# Antibody side chains against a MoaF-related protein

Loops rich in glycine and proline give an antibody few side chains to grip. That was the problem at this site on a MoaF-related domain-containing protein from Streptomyces, where two such loops lay beside strands bearing aromatic, aliphatic and basic residues. All structures and outcomes here came from model predictions, not experiments.

Target sequence: MDTIGQTWAVDFGVDTPLGAGPFVATIRFDSTSKAVIVVTKGPGTLQGLTQNITYTSTRLRPCQYAITWHEPKTGAYVTQVEDFTARRVYDNILYGTKFFHMTGKLSRVR

Starting antibody Fv: VH: QVQLQQSRAELARPGASVKMSCKASGYTFTNYNIQWVKQRPGQALEWIGYIYPGIGISKNNQKFKDKATLTADKSSSTAYMQLSSLTSDDSAVYYCARFDSRSEYWGQGTTLTVSS VL: DIVLTQSPAILSVTPGDSVSLSCRASQSVFFLLHWYQQRSHESPRLLITYRSDLASGIPSRFSGNGSGTDFTLNINSVETEDFGMYFCQQAFGGLLTFGGGTKLEIK

This is the structural model for those sequences.
């Protein structure tokens, strides 16, 4: 599945390890290695957080990818499994020595 | 421009309740949370809680769990905070605020005086 | 509960001096540390977000650094408008805490 030029939303729900309240992020895939992540709804002070990332993608199966990136503003290292058929995301987020796991629902924005 | 307009000063007796308002304008009210903050004279800021008006979820600082009730009216773009069982320790300025990743907007504050 | 300890409590300086204000968290707040200024009889004003990012409209004489539990706000060449209170604020887990503040006053 080619996601280049597309924007997808990930809805993590209202109860995550990063805080209570709605947590939604979008990923705009600008190229095979460049994307923009925006927190469009976020707990605490996270809403509006925007990061330009360089990601590595490995196709696991048709419409299923493992992608990895470093976040320059947060300092996090993220490995994310994206399943575009099941419309699910599985995030593994490392902040320093703290490891967070989150799951979310995918939907296409444009 | 984003504005948060708070209700006027309140005078109350111990044991009473008071409900303050925070009217939002200049943005889509349901897209952001509203934070509430307490400040007693000469003291630090103290976080009370927030509300997400779009989905009606609120969360309080544990200290204020039984003190403050946060609500919102989407049709008037107004957030409310009710303080109950008032004591002199509740005398303070109360702010509403909207925070995001690069900006913040504060109301002008509502002064509450609790005296017998 | 995360406690933020600010030091010093009072900092007396002359305009033109450069200063550093400290904020220490009782546990890691990661990148989620912000700095506010409050002048007398005014609402607080955001200076720094995410440890080191300048908020909109804030002059570059303000800067922040640190991570985890130890954070610093720097004011390079203090101006007369900079006197007032400074608070750090953490937002980890969507729960907010403010520090006790540092008063910056004219010597």
């Amino acid at each position: 599945m080619d996601t280049i030029g597309q924007t997808w939303a990930v809805d993590f729900g209202v109860d995550t390890p990063l805080g209570a309240g709605p947590f939604v992020a979008t990923i705009r895939f600008d190229s095979t290695s460049k994307a923009v992540i925006v927190v469009t709804k976020g707990p605490g002070t996270l809403q509006g957080l925007t990061q330009n990332i360089t990601y590595t993608s490995t196709r696991l199966r048709p419409c299923q990818y493992a992608i990895t990136w470093h976040e320059p503003k947060t300092g996090a290292y993220v490995t994310q499994v994206e399943d575009f058929t099941a419309r699910r995301v599985y995030d593994n987020i490392l902040y320093g020595t703290k490891f967070f796991h989150m799951t979310g629902k995918l939907s296409r924005v444009r | 421009q984003v504005q948060l307009q708070q209700s006027r000063a309140e005078l109350a007796r111990p044991g009473a309740s008071v409900k303050m308002s925070c009217k939002a304008s200049g943005y889509t009210f349901t897209n952001y949370n509203i934070q509430w903050v307490k400040q007693r004279p000469g003291q630090a800021l103290e976080w009370i809680g927030y509300i997400y008006p779009g989905i009606g979820i609120s969360k309080n600082n544990q200290k204020f769990k039984d003190k403050a009730t946060l609500t919102a009216d989407k049709s008037s773009s107004t957030a409310y905070m009710q303080l109950s069982s008032l004591t002199s320790d509740d005398s303070a300025v109360y702010y509403c605020a909207r925070f995001d990743s690069r900006s913040e907007y504060w109301g002008q504050g509502t002064t509450l005086t609790v005296s017998s | 509960d995360i406690v933020l300890t600010q030091s010093p409590a009072i900092l007396s300086v002359t305009p033109g001096d450069s200063v550093s204000l400290s904020c220490r968290a009782s546990q890691s707040v990661f990148f989620l540390l912000h700095w506010y200024q409050q002048r007398s009889h005014e609402s607080p004003r955001l200076l720094i977000t995410y440890r080191s990012d300048l908020a909109s409209g804030i002059p570059s004489r303000f800067s922040g650094n640190g991570s985890g539990t130890d954070f610093t706000l720097n004011i390079n060449s203090v101006e007369t408008e900079d006197f007032g209170m400074y608070f750090c604020q953490q937002a980890f887990g969507g729960l907010l805490t403010f520090g006790g503040g540092t008063k910056l006053e004219i010597k």

Antibody residues are marked HC (heavy chain) or LC (light chain), and unmarked residues belong to the target. Numbering runs sequentially along each chain and follows no antibody scheme. Each mutant was made from, and compared with, the current lead, initially the starting Fv.

## HC loops and LC CDR3

HC I55T + LC A91G changed an isoleucine resting on P22 and an alanine touching T45. The pair pushed predicted binding downward. Neither new residue made a steady contact, the antibody shifted, and HC N31 lost its backbone hydrogen bond to Q47. Reduced nonpolar packing was the likely cause, though the two effects could not be separated.

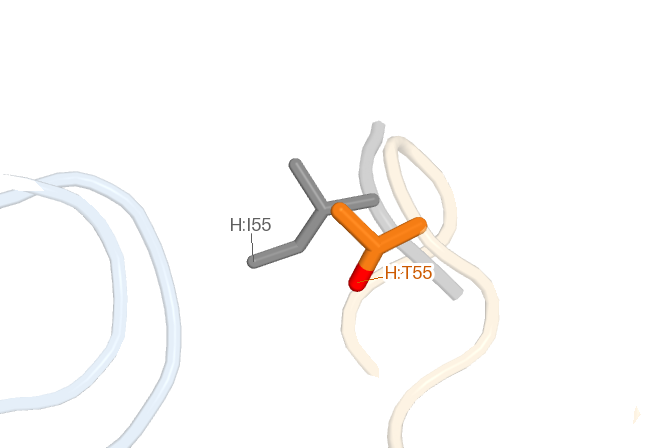
HC I55T is shown with the old binder laid onto the new pose, the old side chain gray and the new one orange; target residues, blue in close-ups, are too distant to appear here. Here and below, any dashes link polar atoms that lie close in one sampled model; only those that persist from model to model count as bonds in the text.

HC T30S + LC G94Y replaced a threonine with no steady target contact and a glycine that grazed L18, G19, P43 and G44. When they were introduced, modelled binding weakened. The tyrosine only brushed L18, the pose moved, and LC F31 left L46 and T74. A large ring may have fitted poorly in place of glycine, but it was not tested alone.

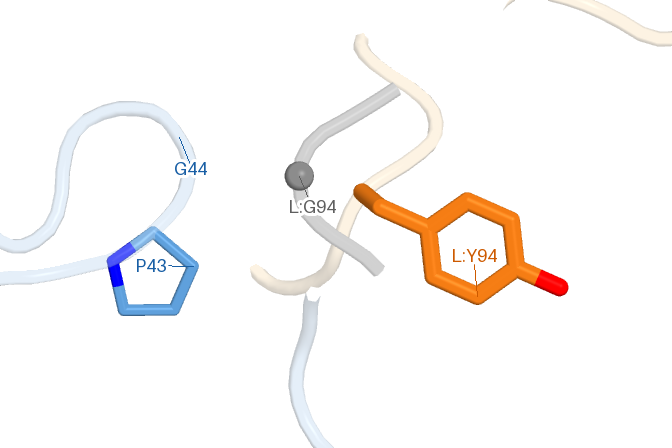
LC G94Y is shown with target P43 and G44.

## HC CDR1 at target Q47

HC Y32L + LC L32I altered residues lying against Q47 and L46, respectively. This mutant was predicted to be strongly affinity-lowering. HC L32 still touched Q47, but LC I32 only skimmed T45 and L46. HC N31 lost its bond to Q47 and LC F31 its contact with L46, suggesting that the new shapes unsettled their neighbours.

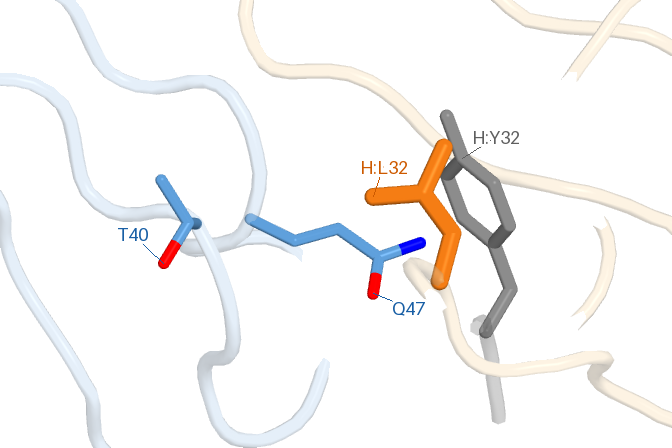
HC Y32L is shown with target T40 and Q47.

HC Y32E exchanged the same tyrosine over Q47 for an acidic residue. The binder was expected to be looser than the current lead. Glutamate hydrogen-bonded to Q47, while HC F99 came off T45 and HC S101 off L49. An exposed hydrogen bond competes with water, and this one apparently did not make up for the ring's packing.

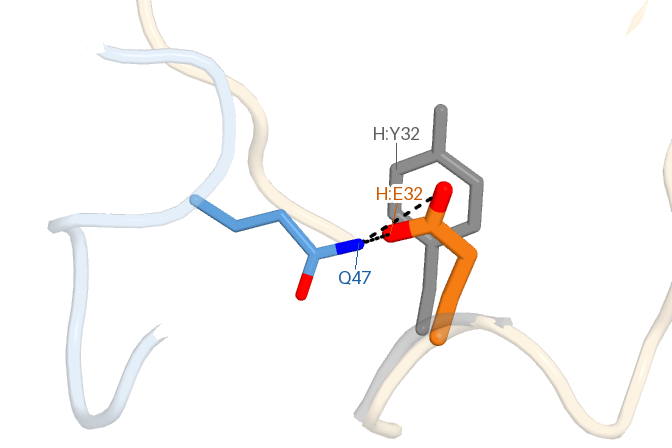
HC Y32E appears beside target Q47.

HC Y32F removed only the hydroxyl from the ring on Q47. Predicted binding moved essentially nowhere, and the substitution was not kept. Phenylalanine preserved the contact. Together with the leucine and glutamate mutants, this suggested that the aromatic face was the useful part of the tyrosine.

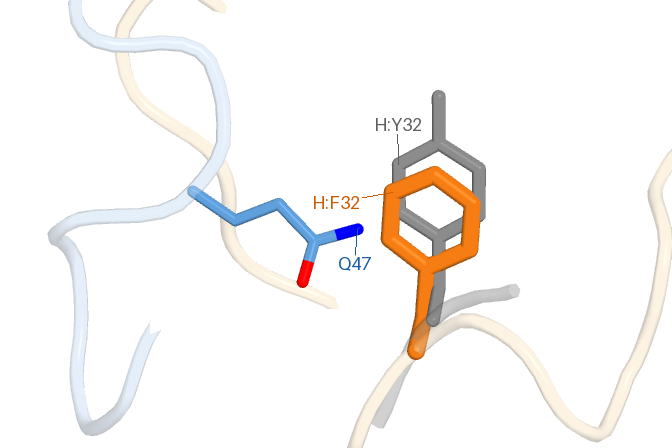
HC Y32F appears beside target Q47.

## The LC around target T45

HC T30S + LC Y50F changed the non-contacting threonine and a tyrosine that lay on L49 and hydrogen-bonded to the T45 backbone. Their introduction left computed binding about the same, and the lead was retained. Phenylalanine kept the L49 contact without the bond. HC S101 left L49, but HC N33 bonded to the G44 backbone, HC Y50 met G44 and HC Y52 met P43. Either the hydroxyl mattered little or these gains offset its loss.

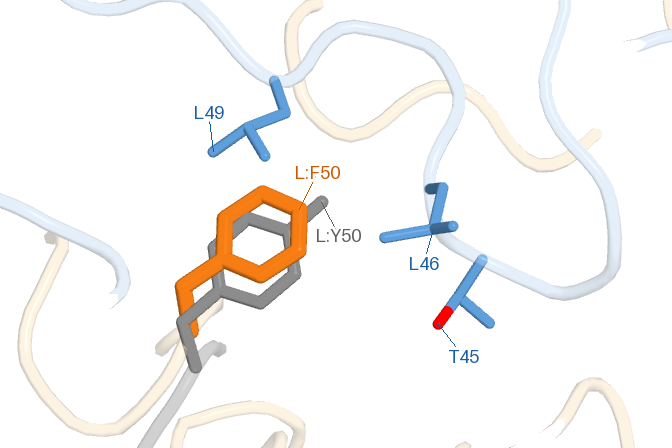
LC Y50F is shown with target T45, L46 and L49.

LC Y50V + LC Q89T shortened that tyrosine at T45 and L49, along with a glutamine that just reached T45. The prediction classed this mutant as sharply affinity-lowering. No reliable pose emerged, so contacts could not explain the result. Losing the ring was a plausible cause, given the tolerance of phenylalanine, but LC Q89T could also have been responsible.

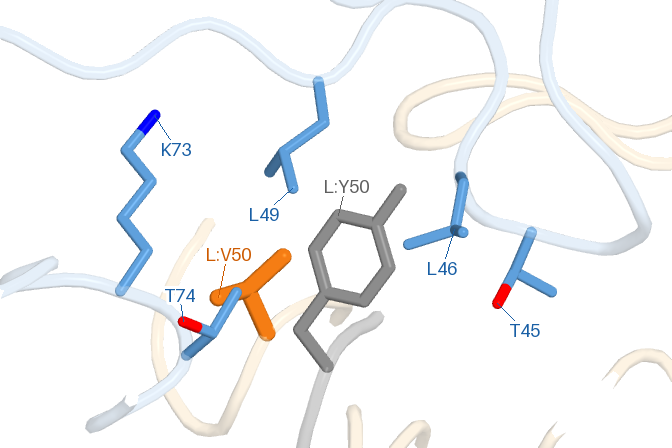
LC Y50V is shown with target T45, L46, L49, K73 and T74.

LC H34Y enlarged a histidine that both touched and hydrogen-bonded to T45. The modelled binder was likely looser than the current lead. Tyrosine made the same kinds of contact, leaving the decline unexplained. The larger ring may simply have fitted less comfortably.

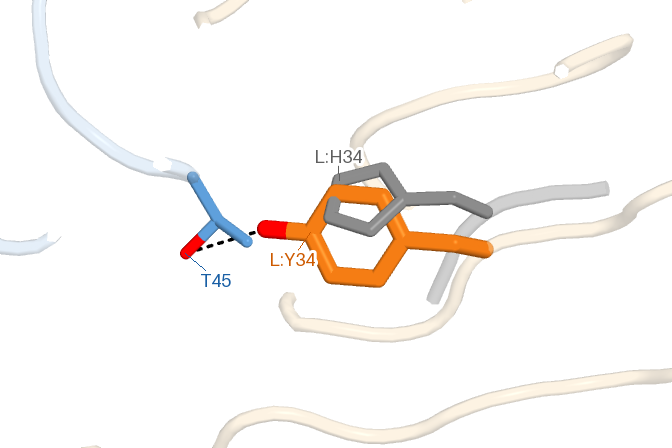
LC H34Y appears beside target T45.

## The glycine-rich loops and target K73

HC N33Y replaced an asparagine in faint contact with G42 and G44. It pushed predicted binding upward, and this mutant became the current lead. Tyrosine lay against G21, G42 and P43 and hydrogen-bonded to the P22 backbone, while HC I57 gained contact with G21. Glycine leaves the main chain accessible to a flat ring, which probably let this longer side chain bridge both loops.

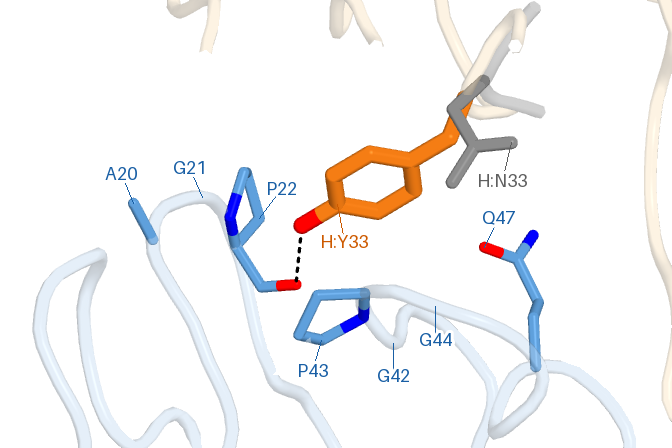
HC N33Y is shown with target A20, G21, P22, G42, P43, G44 and Q47.

HC Y33L + LC D53L replaced the bridging tyrosine and an aspartate that formed a salt bridge with K73. With both introduced, predicted binding weakened greatly. HC L33 only grazed G42 and G44, and LC L53 touched K73 without pairing with its charge. A backbone hydrogen bond that the lead made between LC G94 and L18 also disappeared. Both substitutions plausibly contributed, since leucine offers neither a flat face nor a polar group.

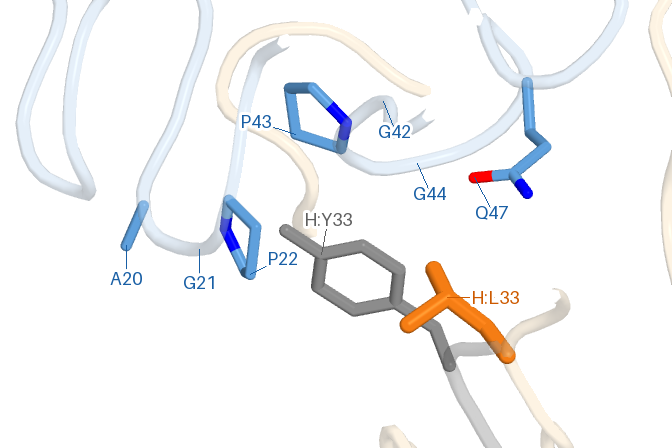
HC Y33L is shown with target residues including G21, P22, G42, P43 and G44.

HC D100S changed an aspartate that had only marginal contact with T45 and Q47. The mutant was computed to be affinity-lowering. Serine was equally peripheral, while LC F31 lost L46 and LC F30 gained G96. The direct contacts offered no explanation, although the aspartate may have helped to shape HC CDR3.

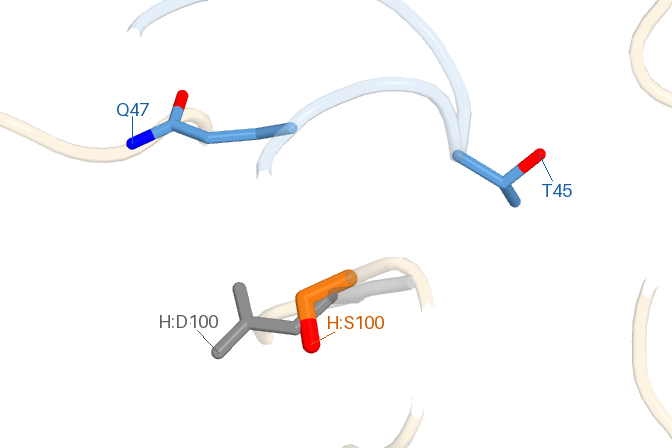
HC D100S appears with target T45 and Q47.

HC N31T + LC D53Q altered an asparagine whose backbone bonded to Q47 and the aspartate paired with K73. This binder was predicted to hold more loosely than the current lead. Threonine kept the backbone bond, and glutamine still touched K73, but the salt bridge was gone. Loss of charge was the simplest reading and fitted the leucine result too, although neither substitution of LC D53 was made alone.

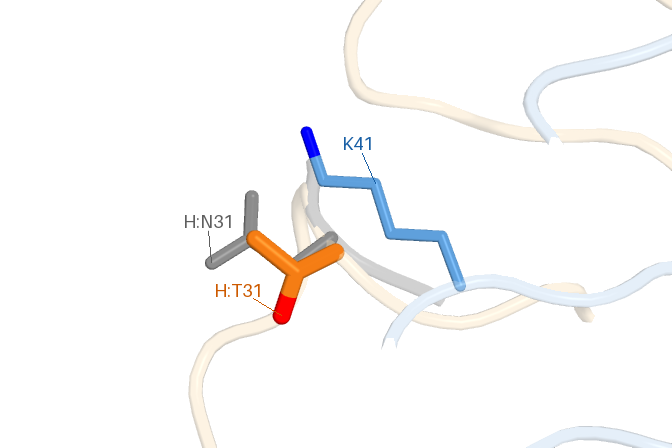
HC N31T is shown with target K41.

## The CDR3 loops and neighbouring HC aromatics

HC Y33T + HC F99S removed the ring spanning the two target loops and the ring resting on T45. Together they drove predicted binding far downward. Threonine touched P43 and bonded to the G44 backbone but did not reach G21 or P22. Serine met G44 instead of T45, and LC A91 also lost T45. The short side chains apparently could not replace the broader packing, despite some new contacts elsewhere.

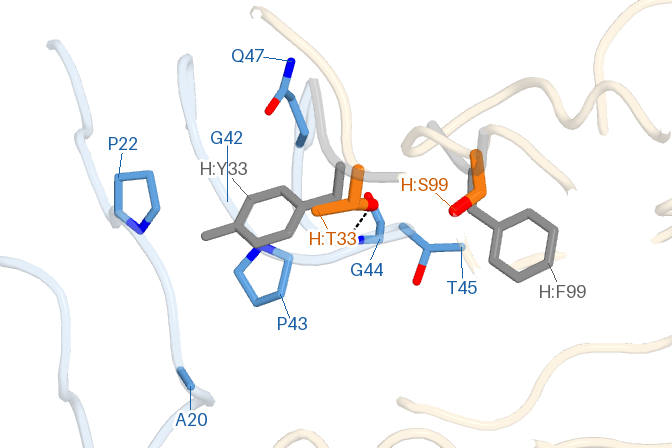
HC Y33T + HC F99S is shown with target residues including P22, P43, G44 and T45.

HC Y32F + LC G93K changed the tyrosine on Q47 and a glycine that brushed P17, L18 and G19. Their introduction left modelled binding essentially unchanged, and neither was carried forward. Phenylalanine again covered Q47. Lysine leaned on L18, while LC G94 lost its backbone bond to that residue, so gain and loss may have cancelled.

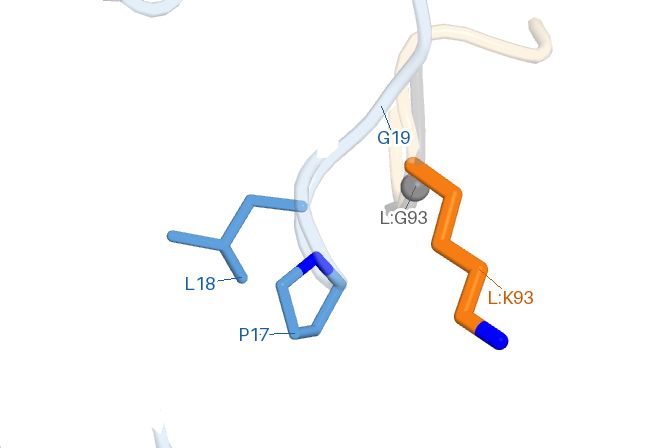
LC G93K appears with target P17, L18 and G19.

HC Y52F + HC F99L altered the rings lying on P22 and T45, respectively. The mutant was predicted to be affinity-enhancing and became the current lead. HC F52 kept P22 and added K41, whereas HC L99 only skimmed G44 and T45. Phenylalanine may have suited the nonpolar stem of K41, or leucine may have eased crowding, but neither substitution was isolated.

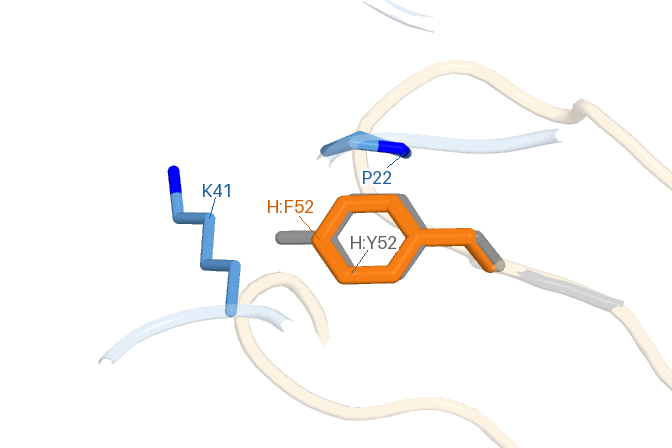
HC Y52F is shown with target P22 and K41.

## The assembled interface

The best design carried HC N33Y + HC Y52F + HC F99L. Its predicted binding was far better than that of the starting Fv, and its interface was modelled with confidence.

Final Fv: VH: QVQLQQSRAELARPGASVKMSCKASGYTFTNYYIQWVKQRPGQALEWIGYIFPGIGISKNNQKFKDKATLTADKSSSTAYMQLSSLTSDDSAVYYCARLDSRSEYWGQGTTLTVSS VL: DIVLTQSPAILSVTPGDSVSLSCRASQSVFFLLHWYQQRSHESPRLLITYRSDLASGIPSRFSGNGSGTDFTLNINSVETEDFGMYFCQQAFGGLLTFGGGTKLEIK

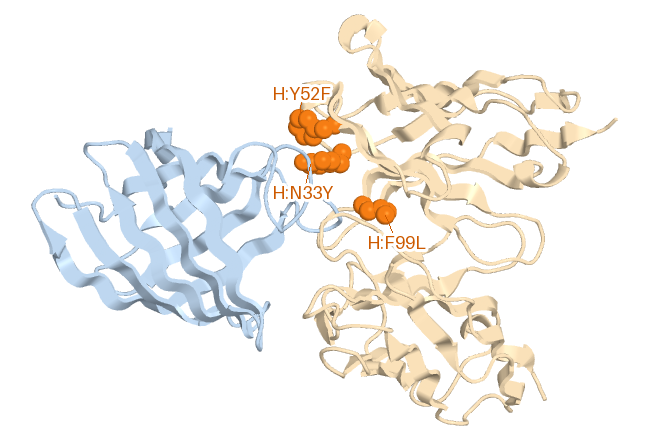
The whole final complex is shown with the target pale blue, the binder pale orange and the side chains that differ from the start as orange spheres.

The predictions most clearly favored tyrosine at HC 33, with its ring across G21, G42 and P43 and hydrogen bonds to the G21 and P22 backbone. They also favored an aromatic ring at HC 32 over Q47, with or without a hydroxyl, and histidine over tyrosine at LC 34 beside T45. Paired substitutions gave less certain support for nonpolar side chains at HC 52 and HC 55 around P22, a ring at LC 50 on L49, and an acid at LC 53 near K73. HC 99 accepted leucine alongside HC F52.

HC S101 bonded to the backbone from Q47 to L49, and LC F30, LC F31 and LC F92 covered the patch around Y95 and F100, though none of these was varied. The predictions argued against trading the rings at HC 32, HC 33 or LC 50 for smaller non-aromatic side chains, and against serine in place of HC D100. They also suggested caution about trimming LC A91, reshaping LC L32 or adding bulk at LC G94.